Nanobody variants against N-formylmaleamate deformylase

Target, N-formylmaleamate deformylase from Burkholderiales (possibly a single domain of it): MLLPGITSPAATWEFVAYRLAAFNDVYVLDHRGRGLSQSGGELGYRLDDYASDVEAFIRTLGLNKATILGHSMGARIAIRHAVRFPEQVGRLILVDPPVSGPGRRPYPVPLDYYLRSLDEVECGTGFEVMQKSLPWTDGQLEMRMEWLPTCDRTAIIESHKSFHDEDIHGDLPHIETNSLLMYAELGDTVRDEEAEEIRAAMPSCTKMRIDGAGHMIPWDKMEIFVNAVRQFLAEASPRTHSQ

Starting binder, a 126-residue nanobody: QVQLVETGGGLVQPGGSLRLSCTASGFTFSYSLMRWVRQAPGKGLEWLSGIGLSGGDTTYADSVKGRFTISRDNAKNTLYLQMNSLQPDDTAVYFCAAIGTFSGSVYVFRPDAAYWGQGTQVTVSS

A model of the two together, with the target as the first chain:
Amino acid sequence: MLLPGITSPAATWEFVAYRLAAFNDVYVLDHRGRGLSQSGGELGYRLDDYASDVEAFIRTLGLNKATILGHSMGARIAIRHAVRFPEQVGRLILVDPPVSGPGRRPYPVPLDYYLRSLDEVECGTGFEVMQKSLPWTDGQLEMRMEWLPTCDRTAIIESHKSFHDEDIHGDLPHIETNSLLMYAELGDTVRDEEAEEIRAAMPSCTKMRIDGAGHMIPWDKMEIFVNAVRQFLAEASPRTHSQ
Amino acid sequence: QVQLVETGGGLVQPGGSLRLSCTASGFTFSYSLMRWVRQAPGKGLEWLSGIGLSGGDTTYADSVKGRFTISRDNAKNTLYLQMNSLQPDDTAVYFCAAIGTFSGSVYVFRPDAAYWGQGTQVTVSS
Repeated sequence: MLLPGITSPAATWEFVAYRLAAFNDVYVLDHRGRGLSQSGGELGYRLDDYASDVEAFIRTLGLNKATILGHSMGARIAIRHAVRFPEQVGRLILVDPPVSGPGRRPYPVPLDYYLRSLDEVECGTGFEVMQKSLPWTDGQLEMRMEWLPTCDRTAIIESHKSFHDEDIHGDLPHIETNSLLMYAELGDTVRDEEAEEIRAAMPSCTKMRIDGAGHMIPWDKMEIFVNAVRQFLAEASPRTHSQ
Repeated sequence: QVQLVETGGGLVQPGGSLRLSCTASGFTFSYSLMRWVRQAPGKGLEWLSGIGLSGGDTTYADSVKGRFTISRDNAKNTLYLQMNSLQPDDTAVYFCAAIGTFSGSVYVFRPDAAYWGQGTQVTVSS
């Protein structure tokens, strides 16, 4: 099960998910407030709200001890889910999790960046702006242009707030699941010392820095990302046997 | 019974045009990401073009970009490929495929669950 980031509806994962499907069934979730999922002001957008949705989808799909891969916001959700519903998780992969929270270094991307990205897509300038700043294919950029407008603005605002007012570090010692932490060299989301803090707090975690990648590791370094996931899932461990 | 049926292939002269159709049944077409691929004689499969659920998110291989146009009509469960400026190197069997599908709010990819048509022959020759 793949848990996307704050502005990555499930369809934006298509090219990466197709590569991962070479060695596993892949399920990419549209979080509440994105893509084909329910949106609106009466929904909560807290880690526990997101984690409860993940539990319900895994149960409804009939998945048994699934591998949970979370990117960015999705990694924070994956941590909370693994604490609350450990029986559903076979392996855990955390990709560049925001390490912010009460008393911690702020998340480096301001809220205005996300809201301007939505505005630029709505104004028809979003492709040209992204093309100048991102090393991605035109197909990947076109996919984001199509699906970025499905992101509910309230969902983005509340989730960005959650990066600063919800703690994930208190969860880490309670995760017995065999885990991989991937973090980017660039983009300043997870620094080397912060990655070591996460690894050391978790009973069974290996860390990997992805050189030359920014925060969007699966897109920036897709071949390296896919190979790292394949290698981790191929390793023998007490918790490697997911569906 | 899932079916994908390609039509519109045939013999065409260099510089000519063809429009391929792919009619789908037995699955929810409007929830499927659709692809065109081809296989030239003695060659492997070549990815050509992809289209998202609403038809607005199109992608093309460099070999066909600017000459081929993918489109879909969800009301008719039909995928299209408009092929212009055809050259002898475009001679192949052309397949449509459904690679990933939405099940509610979950985008599902399964290699063994990918659906393929039987293909339609396109021959570009004087």

The site combined a target strand, V26 to L29, with nearby loops and helical surfaces around E14, Y18, E146 and W147. The binder's CDR3 ran along the strand, its S105, Y107 and F109 making backbone hydrogen bonds to target D30, V28 and V26. CDR2 lay near target E146 and W147. Numbering is sequential along each chain and follows no antibody scheme. Every structure and every effect on binding here was computed, not measured.

Round 1 tried D57E in CDR2, where the aspartate rested against the like-charged target E146. The predicted strength of binding held steady. Glutamate touched the same residue and kept the two negative charges close, so the extra length probably changed little. The starting design remained the running best.

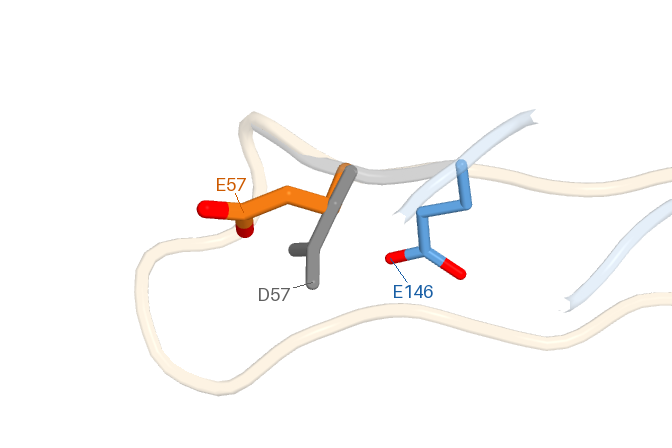
D57E beside target E146, with the old side chain in gray, the new one in orange and target residues in blue. Dashes in these pictures mark polar contacts in a single prediction; a bond that most other predictions lack is treated as absent in the text.

Round 2 made the swap G56N, at a CDR2 glycine with no lasting target contact. Predicted affinity was maintained. The asparagine only grazed target E146. Elsewhere, binder D57 picked up target E142, and binder S105 lost its hydrogen bond to the backbone of target L36. These shifts apparently added up to little, and the swap was not kept.

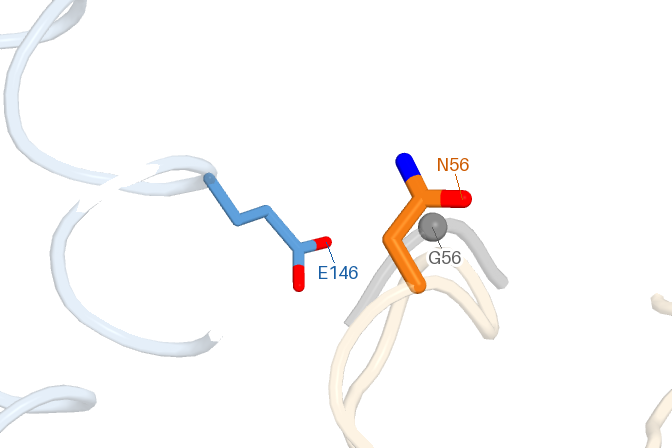
G56N with target E146.

In round 3, Y107V replaced a CDR3 tyrosine that lay against target A10, A11 and E14 and hydrogen-bonded to E14, besides pairing with the backbone of V28. The variant was expected to bind less avidly than the running best and was dropped. It could not be placed reliably on the target, so its contacts were unknown. Valine may be too short to reach the two alanines.

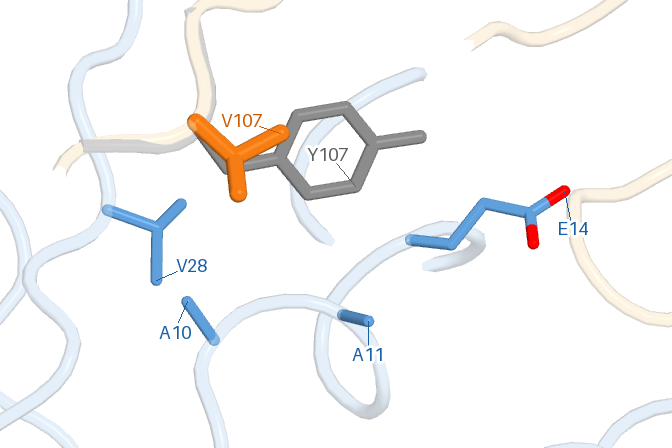
Y107V with target A10, A11, E14 and V28.

Round 4 paired G104F with V106I in CDR3. The glycine had only brushed target L36, while the valine nestled against target Y27, F57 and L61. This variant was predicted to bind far worse, and no trustworthy complex emerged. Added bulk may have crowded the loop, or the loop may have needed glycine's flexibility, but the two swaps could not be judged separately. Both were discarded.

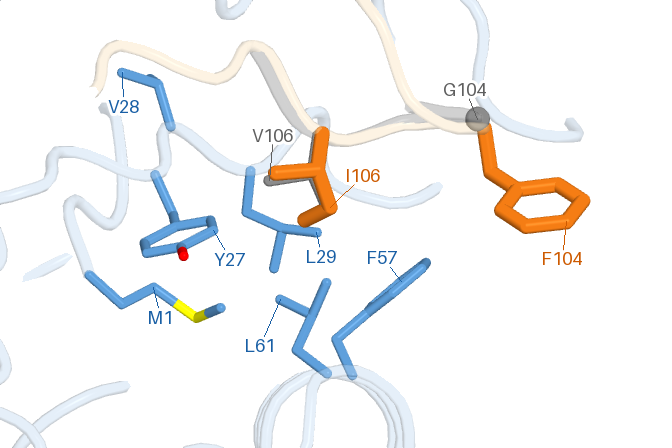
G104F and V106I with target M1, Y27, V28, L29, F57 and L61.

Round 5 tried Y107M, again replacing the tyrosine that covered target A10, A11 and E14. The swap left the modelled binder no more or less sticky and was not carried forward. Methionine kept the alanine contacts and the backbone bond to target V28 while giving up E14. Set beside valine, this suggested that reaching the alanines mattered more than having a ring or a hydroxyl.

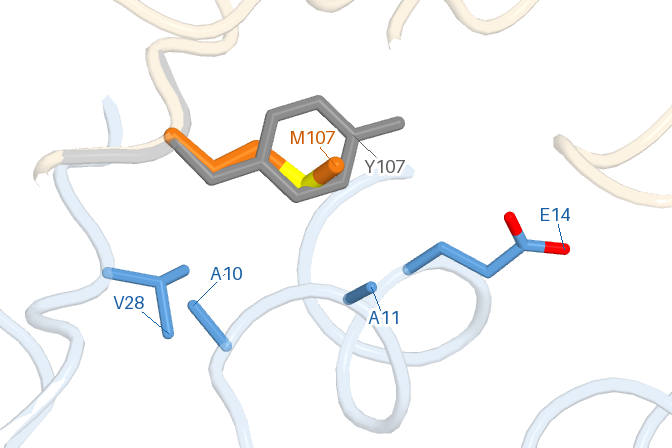
Y107M with target A10, A11, E14 and V28.

Round 6 combined G56R, at the contact-free CDR2 glycine, with F109T, which removed a CDR3 ring from target E14, A17, Y18 and V28. Computed binding strength stayed about level. Binder R56 formed a salt bridge with target E142, while T109 touched target A21 and kept the backbone bond to V26. Binder Y107 settled against target V28, losing A10, A11 and its hydrogen bond to E14. The salt bridge may have offset lost packing, though neither swap was tested alone. Neither was kept.

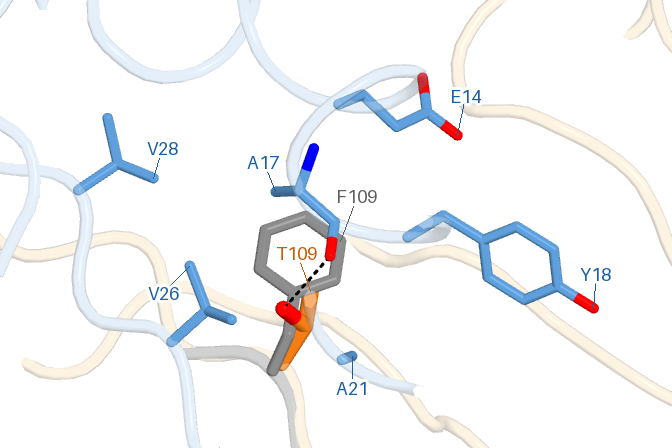
F109T with target E14, A17, Y18, A21, V26 and V28.

Round 7 made V108F, at a CDR3 valine that leaned on target Y27. Predicted affinity worsened, and valine stayed. There was no dependable pose to inspect, but a large ring may fit poorly between neighbors whose backbones are fastened to the target strand.

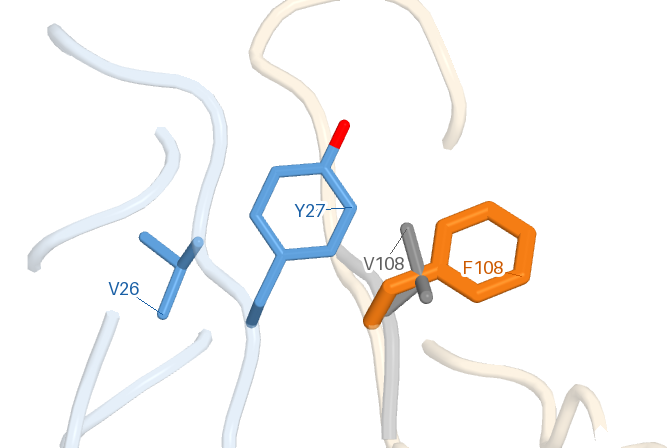
V108F with target V26 and Y27.

Round 8 brought S54A and T59P into CDR2. The serine had lightly touched target E146, and the threonine had skimmed G139 and E142. The variant was expected to bind about as well as the running best. Binder A54 had no persistent contact, P59 rested on target E142 and E146, and binder F109 slipped off target Y18. The gains and losses may have cancelled, and the pair was set aside.

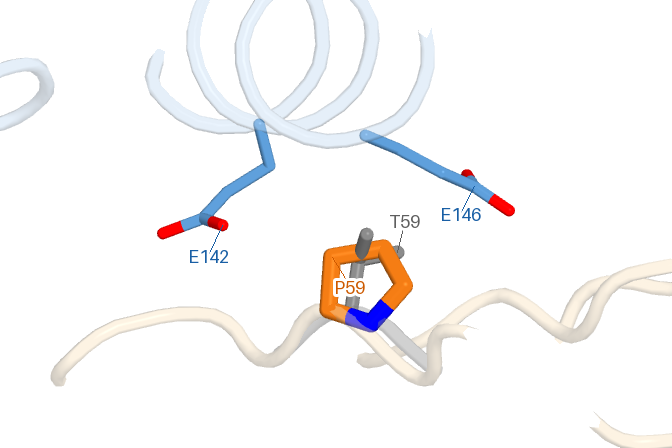
T59P with target E142 and E146.

Round 9 joined L33E in CDR1 with I99V in CDR3, whose original side chains touched target E14 and Y18 respectively. The prediction was for poorer binding, with no reliable placement of the binder. A new carboxylate could have repelled target E14, and the shorter valine could have loosened contact with Y18. Either might account for the loss, and both were dropped.

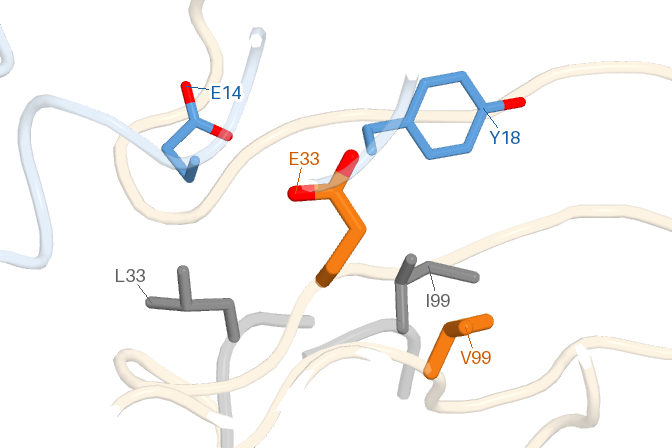
L33E and I99V with target E14 and Y18.

Round 10 tried L53F and V108Y, replacing the CDR2 leucine against target W147 and the CDR3 valine against target Y27. Together they made the modelled binder less sticky and left its pose uncertain. The result echoed V108F, consistent with a ring being unwelcome at binder position 108, although L53F could also have contributed. The starting design was still the running best.

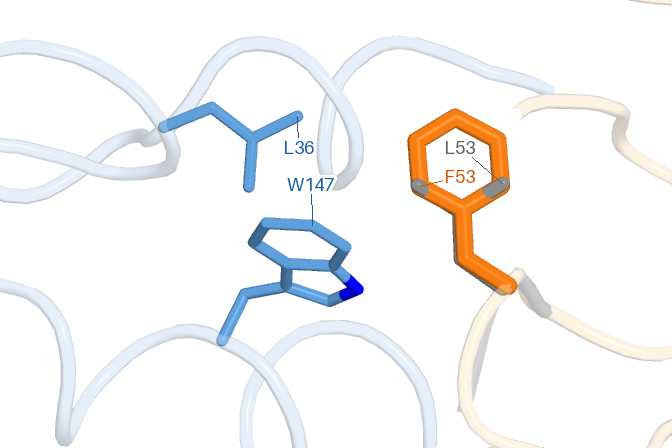
L53F with target L36 and W147.

Round 11 made G52F, at a CDR2 glycine that had no consistent contact with the target. The predicted strength of binding grew greatly, and this variant became the running best. The new ring lay against target E14, F15 and Y18, while binder R35 gained packing and a hydrogen bond with Y18. Phenylalanine probably filled space that glycine had left open, covering an aromatic patch on the helix.

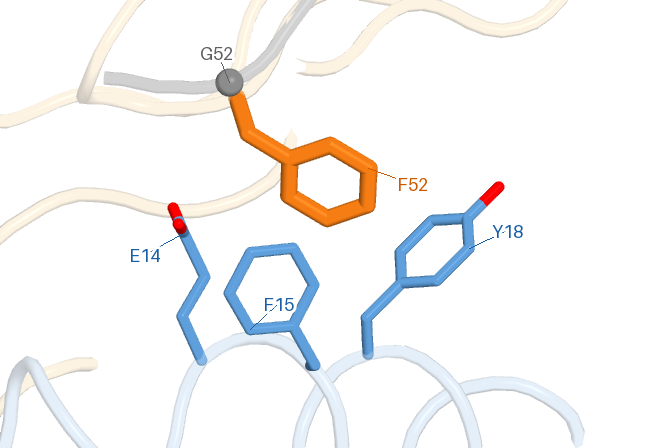
G52F with target E14, F15 and Y18.

Round 12 added F109K to that design, in which the CDR3 phenylalanine touched target E14, A17 and Y18 and paired with the backbone of V26. Computed affinity fell sharply, and the swap was rejected. No credible pose was available, but burying a charge on this largely nonpolar patch may have cost more than nearby E14 could repay. The uncharged threonine had been tolerated here, albeit alongside G56R and before G52F.

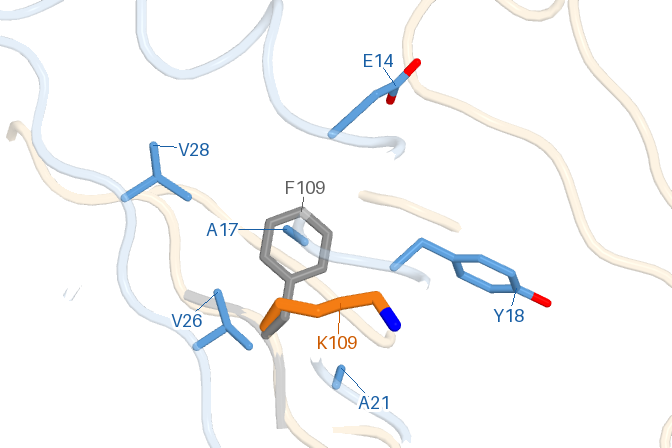
F109K with target E14, A17, Y18, A21, V26 and V28.

In round 13, Y107D replaced the tyrosine that still lay over target A10, A11 and E14. The variant was expected to bind far less avidly than the running best, so tyrosine stayed. Its contacts could not be established. Aspartate is short, like valine, and would also bring a negative charge near target E14, a plausible double penalty.

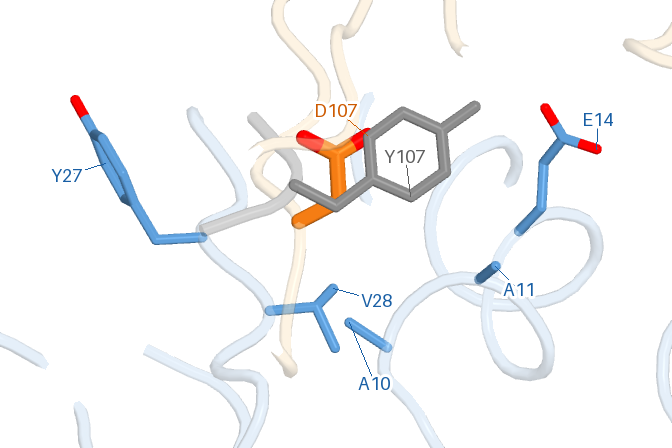
Y107D with target A10, A11, E14, Y27 and V28.

Round 14 tried L53M in CDR2. In the running best, this leucine touched target E14 and hydrogen-bonded to it through the backbone. The variant was predicted to bind far better and took over as the running best. Methionine kept those interactions and also reached target A11, M143 and W147, probably because its flexible, unbranched chain could extend between the helices. That apparently outweighed the packing lost by binder R35 and F109 on target Y18, and by binder F102 on target A11.

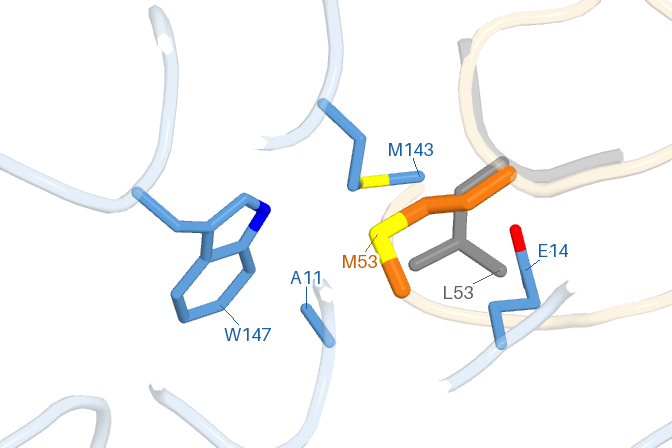
L53M with target A11, E14, M143 and W147.

Round 15 combined G56R and V108I. The CDR2 glycine still lacked a steady partner, and the CDR3 valine still rested on target Y27. The pair made the modelled binder stickier and was kept. Binder R56 again formed a salt bridge with target E142, I108 stayed on target Y27, and binder L33 lost touch with target E14. The charge pairing was a plausible source of the gain, but no variant isolated either swap.

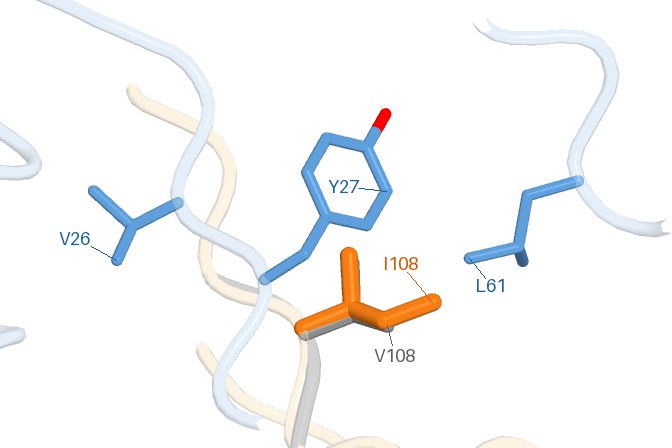
V108I with target V26, Y27 and L61.

The best design overall carried G52F, L53M, G56R and V108I. Its interface was modelled with confidence, and it was predicted to bind far better than the start.

Final sequence: QVQLVETGGGLVQPGGSLRLSCTASGFTFSYSLMRWVRQAPGKGLEWLSGIFMSGRDTTYADSVKGRFTISRDNAKNTLYLQMNSLQPDDTAVYFCAAIGTFSGSVYIFRPDAAYWGQGTQVTVSS

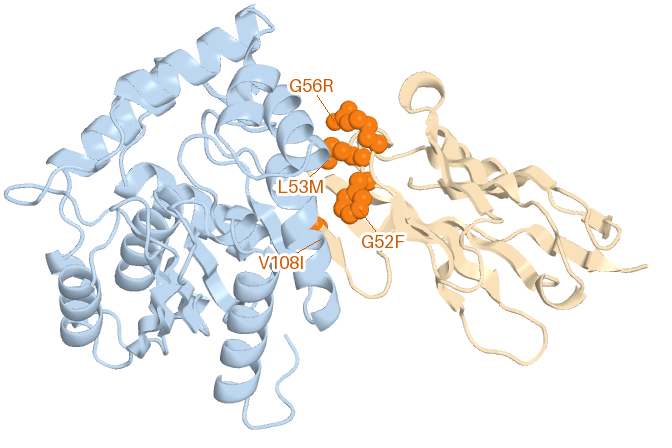
The whole final complex, with the target in pale blue, the binder in pale orange and the side chains that differ from the start as orange spheres.

Taken together, the predictions favored a CDR3 paired with the target strand through the backbones of binder residues 105, 107 and 109. Binder V106 sat against target Y27, F57 and L61, and binder R110 formed a salt bridge with target D25, though neither was varied alone. Position 107 suited a long, uncharged side chain such as tyrosine or methionine, 108 suited valine or isoleucine, and 109 retained a phenylalanine between helix and strand. In CDR2, the largest predicted gains came from an aromatic ring at 52 against target F15 and Y18, and a flexible methionine at 53 reaching target M143 and W147. Arginine at 56, facing target E142, may have helped further.

The predictions disfavored valine or aspartate at binder position 107, an aromatic ring at 108 and lysine at 109. They also went against added bulk at 104 and 106 together, and against an acid at 33 combined with a smaller side chain at 99.